# Side-chain changes in a nanobody designed against a bacterial tRNA-binding domain-containing protein

The starting design is a 123-residue nanobody (VHH) with no reliably predicted position on its target, a bacterial tRNA-binding domain-containing protein. All structures and effects described here come from computational prediction, not from measurement.

Target sequence, possibly a single domain of the protein: MTYAVEVVFEIDRNGYDEAATLVAGDVGGHEFPNSGKEFIEVVNGDASPINVTIITPGLVDGQAIGDRVVVVPATDRTKIGPFPPEKYNNANGMVQFDLSAITSVTLGVFSY

Starting nanobody: QVQLVETGGGLVQAGGSLRLSCAASGSTLSILRVGWFRQAPGKEREFVATIYWNTDVTYYADSVKGRFTISRDNGKNMVYLQMHSLKPEDTAIYYCAARLRDSTRGRLDFDYWGQGTQVTVSS

Predicted structure:
């Protein structure tokens, strides 16, 4: 399984159609190119909460702490960010995140 | 570099239980996830279970849910696979694998692999 590459939608003066931009959660996880201005919106349509795990490729002060786990409550949505590139970008300039479940989960990646 | 050593394989009767251990050494602070995979003769290697090194988040293949439990011991650099209600179709070489934090690999595509341990379930 590979990470699904997400298109970053830039919000401009004309707005954007959120319903047309969200994609289904993928069991393989998601990734996006990150400059530090991006955020994720995760919409959880399921009756159970889910975890979104944002991968931190580097060590924080020489310690293996800093994994960012965000709970998206049942029947709710959460915006997640920012992602400083020096902390969250892998060698390809991508931020990767995993979902603990994908049933009735949609998401999108946006920037200003 | 990460080194992984599996132990605990063996012969067990159907319906029995077995616990596999994976000892990690080397650059263990770089580990994001540890997983168990298995390969039966003539089949492709298949995912079994994974656990994050620093959190309690787990993920299981459907074929083992409710029967297998993955766990970790933070102080010993150990990951375990507790197997219950074993079936002949669980017979395989079981591999421990580690995915690094800075890897660009896919979610279930791992960077370092152990040598494997044989599990044989007799009827």
């Amino acid at each position: 399984m590979t990470y699904a590459v997400e298109v970053v939608f830039e919000i401009d003066r004309n707005g954007y159609d959120e319903a047309a931009t969200l994609v289904a959660g993928d069991v393989g996880g998601h990734e996006f190119p990150n400059s530090g201005k991006e955020f994720i919106e995760v919409v959880n349509g399921d009756a159970s909460p889910i975890n979104v795990t944002i991968i931190t490729p580097g060590l924080v002060d020489g310690q293996a702490i800093g994994d960012r786990v965000v709970v998206v409550p049942a029947t709710d949505r959460t915006k997640i960010g920012p992602f400083p590139p020096e902390k969250y970008n892998n060698a390809n300039g991508m931020v990767q995140f995993d979902l603990s479940a994908i049933t009735s989960v949609t998401l999108g990646v946006f920037s200003y | 570099q990460v080194q992984l050593v599996e132990t605990g394989g063996g012969l067990v009767q159907a319906g029995g239980s077995l616990r596999l251990s994976c000892a990690a050494s080397g650059s263990t602070l770089s580990i994001l996830r540890v997983g168990w995979f298995r390969q039966a003769p003539g089949k492709e290697r298949e995912f079994v279970a994974t656990i994050y090194w620093n959190t309690d988040v787990t993920y299981y293949a459907d074929s083992v849910k409710g029967r297998f439990t993955i766990s970790r011991d933070n102080g010993k650099n150990m990951v375990y696979l507790q197997m219950h209600s074993l079936k002949p179709e669980d017979t395989a070489i079981y591999y421990c694998a580690a995915r690094l934090r800075d890897s660009t690999r896919g979610r279930l595509d791992f960077d370092y692999w152990g040598q494997g341990t044989q599990v044989t379930v007799s009827s």

Residues are numbered sequentially along each chain, not by an antibody scheme. Each variant is made from, and compared with, the best design so far, called the incumbent. All changes are in the binder.

## 1. T104->S

T104->S, in CDR3, is predicted to be harmful, and the starting design remains the incumbent. Serine keeps the hydroxyl of threonine but lacks its methyl group. Neither design has a dependable placement on the target, so contacts cannot explain the difference.

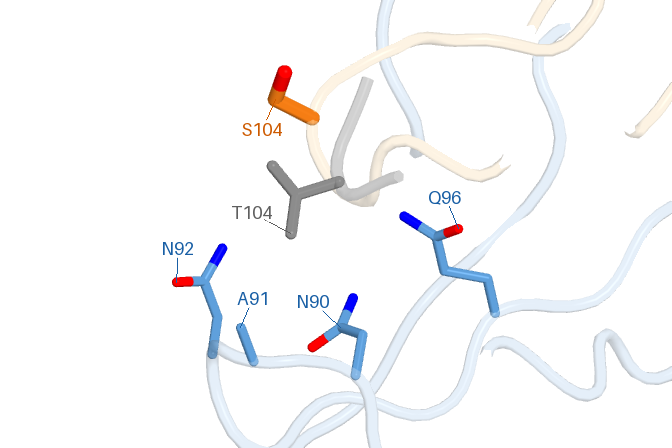
T104->S, with the old side chain in gray, the new one in orange and target residues N90, A91, N92 and Q96 in blue. Each close-up shows one of several predicted models, with close polar atoms joined by dashes; some don't hold up in repeat predictions, and the text doesn't count them.

## 2. Y52->F + T55->V + D102->G

With Y52->F + T55->V + D102->G, predicted affinity is higher, and this variant becomes the incumbent. A well-defined complex now appears. In CDR2, F52 rests against target T53, I55, D67 and D98, and V55 against target D67 and V69. In CDR3, G102 forms a main-chain hydrogen bond with the backbone of target P57. Removing two hydroxyls and a negative charge plausibly suits this partly nonpolar, partly acidic surface, although no single change can be credited.

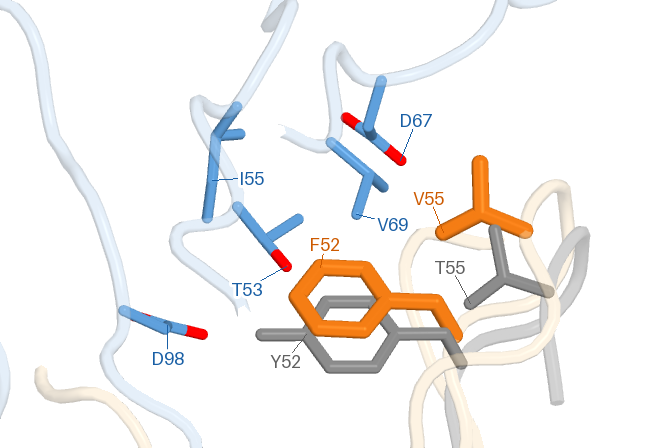
Y52->F and T55->V with target T53, I55, D67, V69 and D98.

## 3. V55->A

V55->A lowers predicted affinity and is not kept. Valine lies against target D67 and V69, whereas with alanine the binder's placement becomes uncertain. The branched side chain probably supplies packing that a lone methyl group cannot.

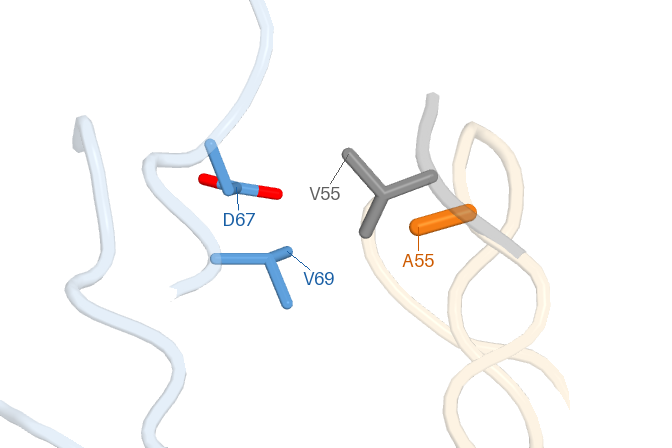
V55->A beside target D67 and V69.

## 4. S30->N + R101->F + D109->F

S30->N + R101->F + D109->F is predicted to be very harmful and is discarded. In the incumbent, S30 of CDR1 contacts target L59, and D109 of CDR3 only grazes target M1. Binder R101 does more, hydrogen-bonding to the backbone of target T56, lying against A64 and forming a salt bridge with D67. The variant has no reliable complex. Phenylalanine cannot replace those polar bonds, making R101->F the likeliest cause, though it is not tested alone.

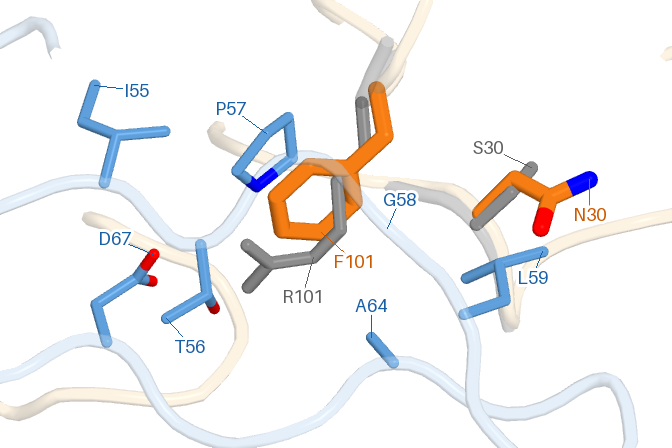
R101->F and S30->N, laid onto the earlier design's pose, with target residues including T56, L59, A64 and D67.

## 5. N54->Q + V55->A + Y59->E

Predicted affinity is much lower with N54->Q + V55->A + Y59->E, all in CDR2, and the incumbent stands. Before the changes, binder N54 lightly touches target A64 and I65, as binder Y59 does target V27 and S100. Afterwards no clear binding mode remains. V55->A is already unfavorable alone, and the further loss cannot be divided between the other two changes.

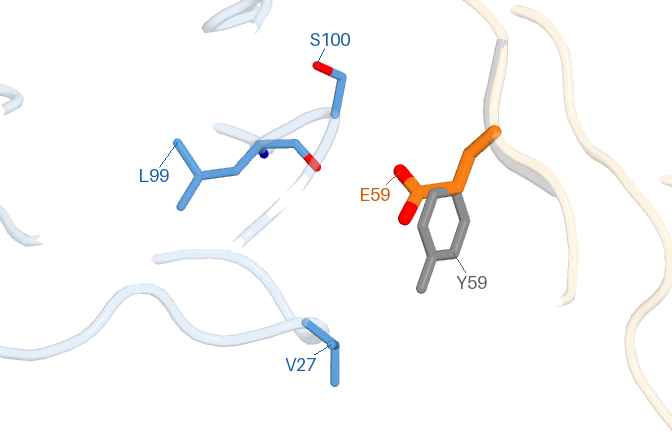
Y59->E, laid onto the earlier design's pose, with target V27, L99 and S100.

## 6. T104->S

On the present incumbent, T104->S is predicted to be helpful and is carried forward. Threonine lies against target N90, while the serine residue makes a backbone hydrogen bond to target Q96. Its CDR3 neighbors gain hydrogen bonds too: S103 to the backbone of target A91, and R105, main chain to main chain, with target Y3. Losing the methyl group may let the loop settle differently. The same change is unfavorable in variant 1, so its effect depends on the surrounding sequence.

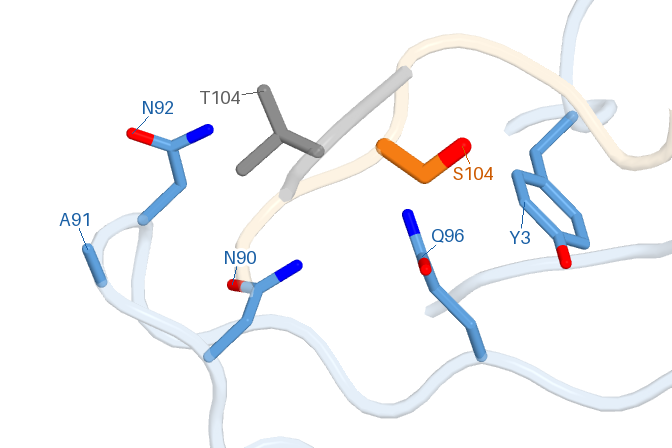
T104->S with target Y3, N90, A91, N92 and Q96.

## 7. F52->Y + N54->L + S104->D

F52->Y + N54->L + S104->D gives lower predicted affinity and is set aside. Each new residue finds a partner: Y52 hydrogen-bonds to target D98, L54 packs against target A64 and G66, and D104 hydrogen-bonds to target N92 instead of Q96. However, binder R33 and R105 lose their hydrogen bonds to target Y3, and S103 its bond to target A91. The new contacts apparently do not repay these losses.

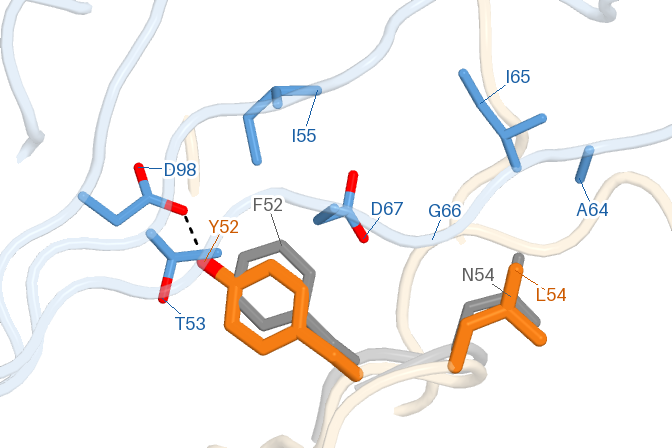
F52->Y and N54->L with target residues including T53, I55, A64, G66 and D98.

## 8. R33->T

R33->T, in CDR1, raises predicted affinity and gives a new incumbent. Arginine has a hydrogen bond to target Y3 and a salt bridge with D98, while threonine makes no consistent contact. Elsewhere, binder R99 gains a hydrogen bond to Y3, and binder V57 and Y59 settle against target N51 and S100, respectively. Lost are the packing of F52 against target D67, the bond from S103 to target A91 and the salt bridge from R107 to D98. One reading is that several arginines crowd around D98, and removing one lets the remaining interface fit better.

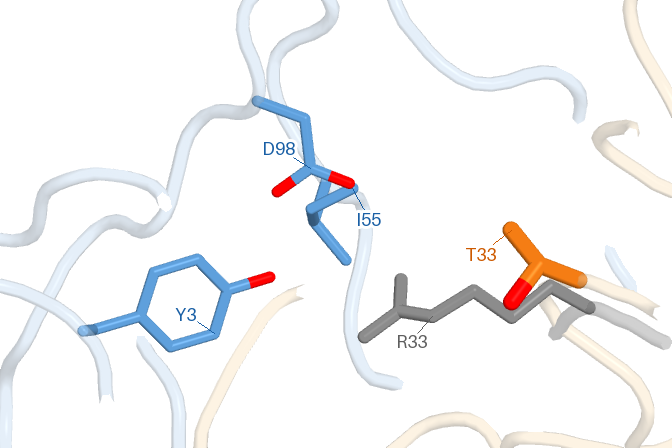
R33->T with target Y3, I55 and D98.

## 9. G106->S

Predicted affinity falls with G106->S, so glycine stays. This CDR3 glycine skims target M1, T2, Y3 and G28, whereas serine packs against T2. Despite that contact, a side chain may crowd the site or restrict a backbone shape that glycine adopts easily.

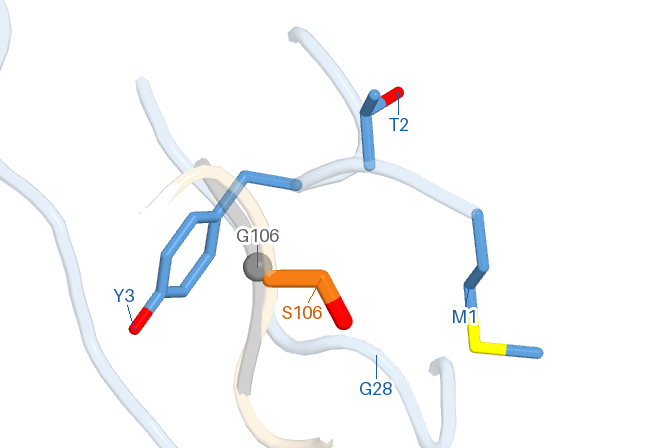
G106->S among target M1, T2, Y3 and G28.

## 10. L29->S

L29->S is predicted to be harmless but brings no gain, leaving the incumbent in place. Leucine and serine both make only glancing contact with target L59, G62 and A64, which suggests that this CDR1 side chain contributes little here.

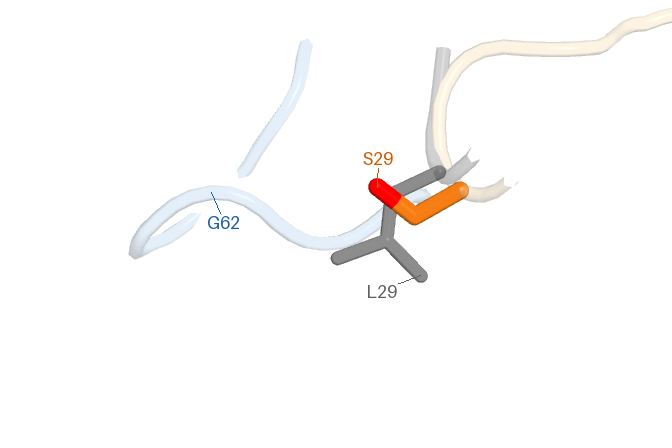
L29->S near target G62.

## 11. F52->W

F52->W sharply lowers predicted affinity and is rejected. Phenylalanine sits against target T53, I55 and D98, but with tryptophan the binder cannot be placed reliably. The fused rings are probably too large for the space.

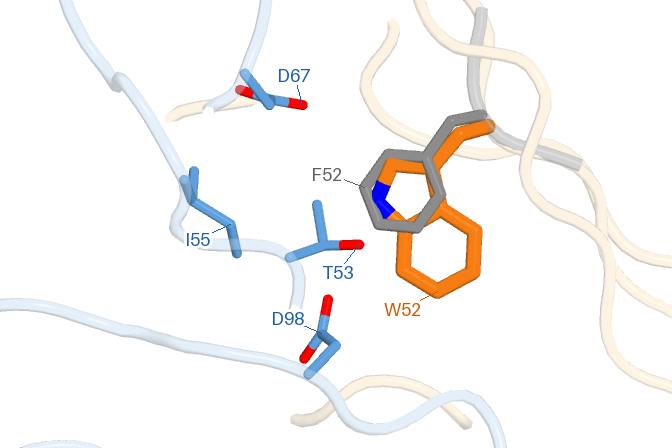
F52->W with target T53, I55, D67 and D98.

## 12. L32->F

The CDR1 change L32->F is predicted to be very harmful, and leucine is retained. L32 makes a hydrophobic contact with target I55, while the variant has no settled orientation. Since both side chains are nonpolar, size or shape is the likely problem.

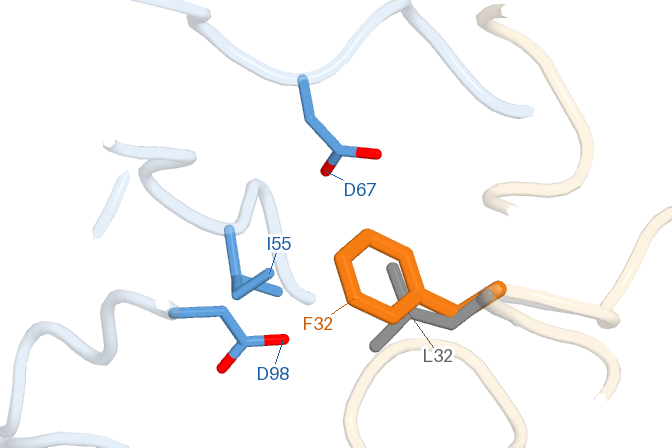
L32->F, laid onto the earlier design's pose, with target I55, D67 and D98.

## 13. G102->R

With G102->R, predicted affinity is lower, and the incumbent holds. By this stage glycine only brushes target P57, and arginine does the same, so the contacts do not explain the loss. The flexibility of glycine may matter to the shape of CDR3.

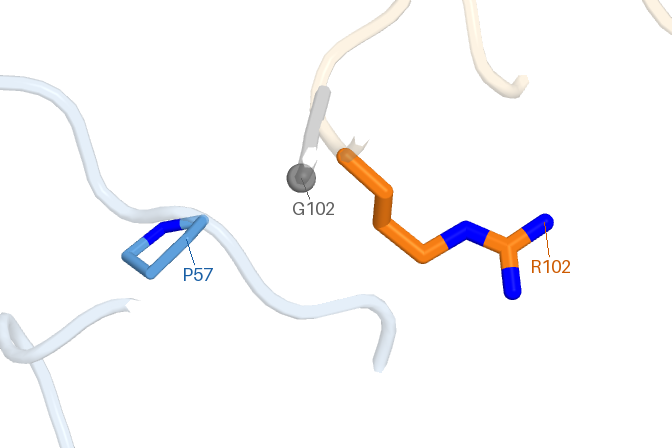
G102->R beside target P57.

## 14. R99->M + G102->N + R107->Y

R99->M + G102->N + R107->Y brings a large drop in predicted affinity and is not adopted. In the incumbent, R99 hydrogen-bonds to target Y3 and pairs with the charge of D98. Binder R107 hydrogen-bonds to the target backbone at V27, G28 and L99 and lies along V27, G28 and D98, while G102 has just its light contact with target P57. The variant yields no trustworthy complex. Losing the two arginines probably matters most, but the effects are not separated.

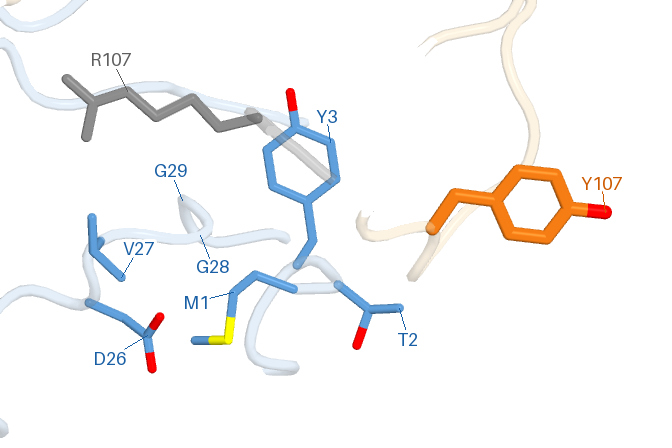
R107->Y, laid onto the earlier design's pose, with target residues including Y3, V27, G28 and G29.

## 15. F52->I

F52->I is predicted to be harmful, so phenylalanine remains. Isoleucine keeps the contact with target T53 but not those with I55 and D98. CDR3 also rearranges its contacts: R107 gains packing with target Y3 and a salt bridge with D98, and L108 meets target M1. Meanwhile R99 loses its salt bridge, and S104 and R105 their backbone hydrogen bonds. Together with the tryptophan result, this suggests a site suited to a single flat ring.

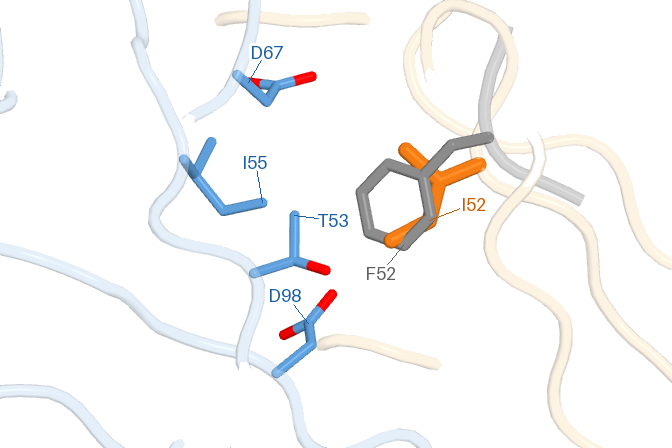
F52->I with target T53, I55, D67 and D98.

## 16. R99->E

Predicted affinity is far lower with R99->E, which is discarded. Arginine provides a hydrogen bond to target Y3 and a salt bridge with D98, and with glutamate the complex is no longer well defined. Reversing the charge presumably turns attraction to D98 into repulsion.

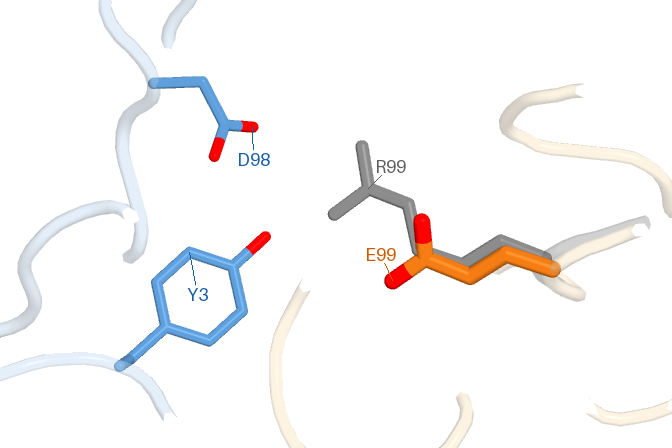
R99->E with target Y3 and D98.

## 17. Y59->G

Y59->G is predicted to be very helpful, and the variant becomes the incumbent. Tyrosine lies against target V27 and S100. Glycine has no persistent contact, but L108 of CDR3 now packs against V27. The bulky ring may have obstructed a better fit of that loop. Glutamate also removes the ring in variant 5, but it adds a charge and comes with other changes, so that result is no test of this idea.

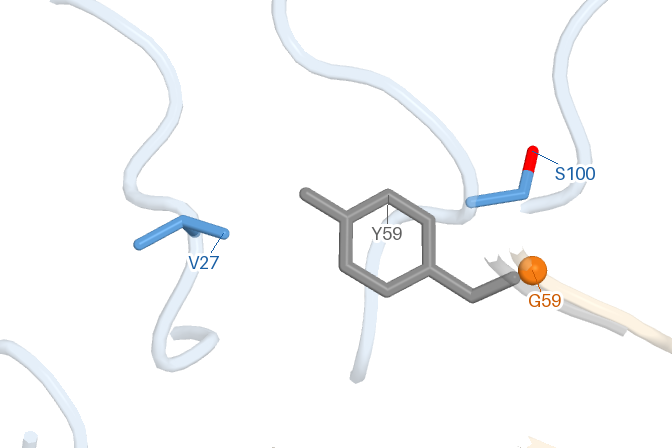
Y59->G near target V27 and S100.

## 18. G106->E

G106->E makes predicted affinity much lower and is not kept. Glycine passes close to target M1, T2, Y3 and G28, whereas the glutamate variant has no dependable placement. The penalty exceeds that of serine in variant 9, consistent with a tight site that tolerates a long, charged side chain even less.

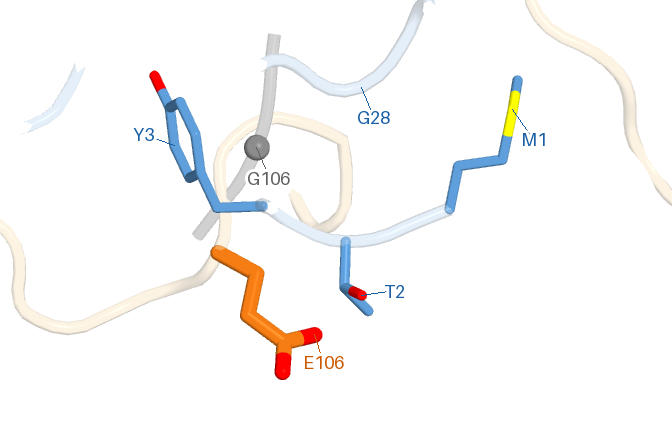
G106->E among target M1, T2, Y3 and G28.

## The resulting design and what the target favors

Variant 17 is the best design overall, carrying R33->T + Y52->F + T55->V + Y59->G + D102->G + T104->S. Its interface is confidently modelled, and its predicted affinity is far higher than that of the starting design.

Final sequence: QVQLVETGGGLVQAGGSLRLSCAASGSTLSILTVGWFRQAPGKEREFVATIFWNVDVTGYADSVKGRFTISRDNGKNMVYLQMHSLKPEDTAIYYCAARLRGSSRGRLDFDYWGQGTQVTVSS

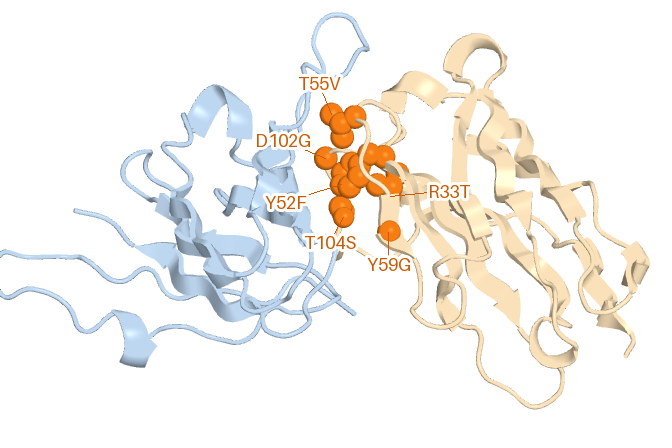
The whole final complex, with the target in pale blue, the binder in pale orange and side chains that differ from the start as orange spheres.

The predictions favor closely sized nonpolar side chains in CDR1 and CDR2: leucine at 32 against target I55, phenylalanine at 52 against T53 and D98, and valine at 55 against D67 and V69. Binder V57, which is never varied, extends this patch to target N51 and V69. Larger residues at 32 or 52, isoleucine at 52 and alanine at 55 are all disfavored.

In CDR3, the predictions favor arginines facing the target's acids and exposed backbone. R99 pairs with target D98, R101 pairs with target D67, and R107 bonds to the target main chain at V27, G28 and L99. Only R99 is tested alone, and there a negative charge is strongly disfavored. S104 and R105 add backbone hydrogen bonds to target Q96 and Y3, respectively, and L108 covers target V27.

Around these contacts, small residues fare best: threonine over arginine at 33, glycine at 59, 102 and 106, and serine over threonine at 104 once the binder has a defined position. Added bulk at these positions is best avoided, since it is predicted to cost affinity even where the larger side chain makes contacts of its own.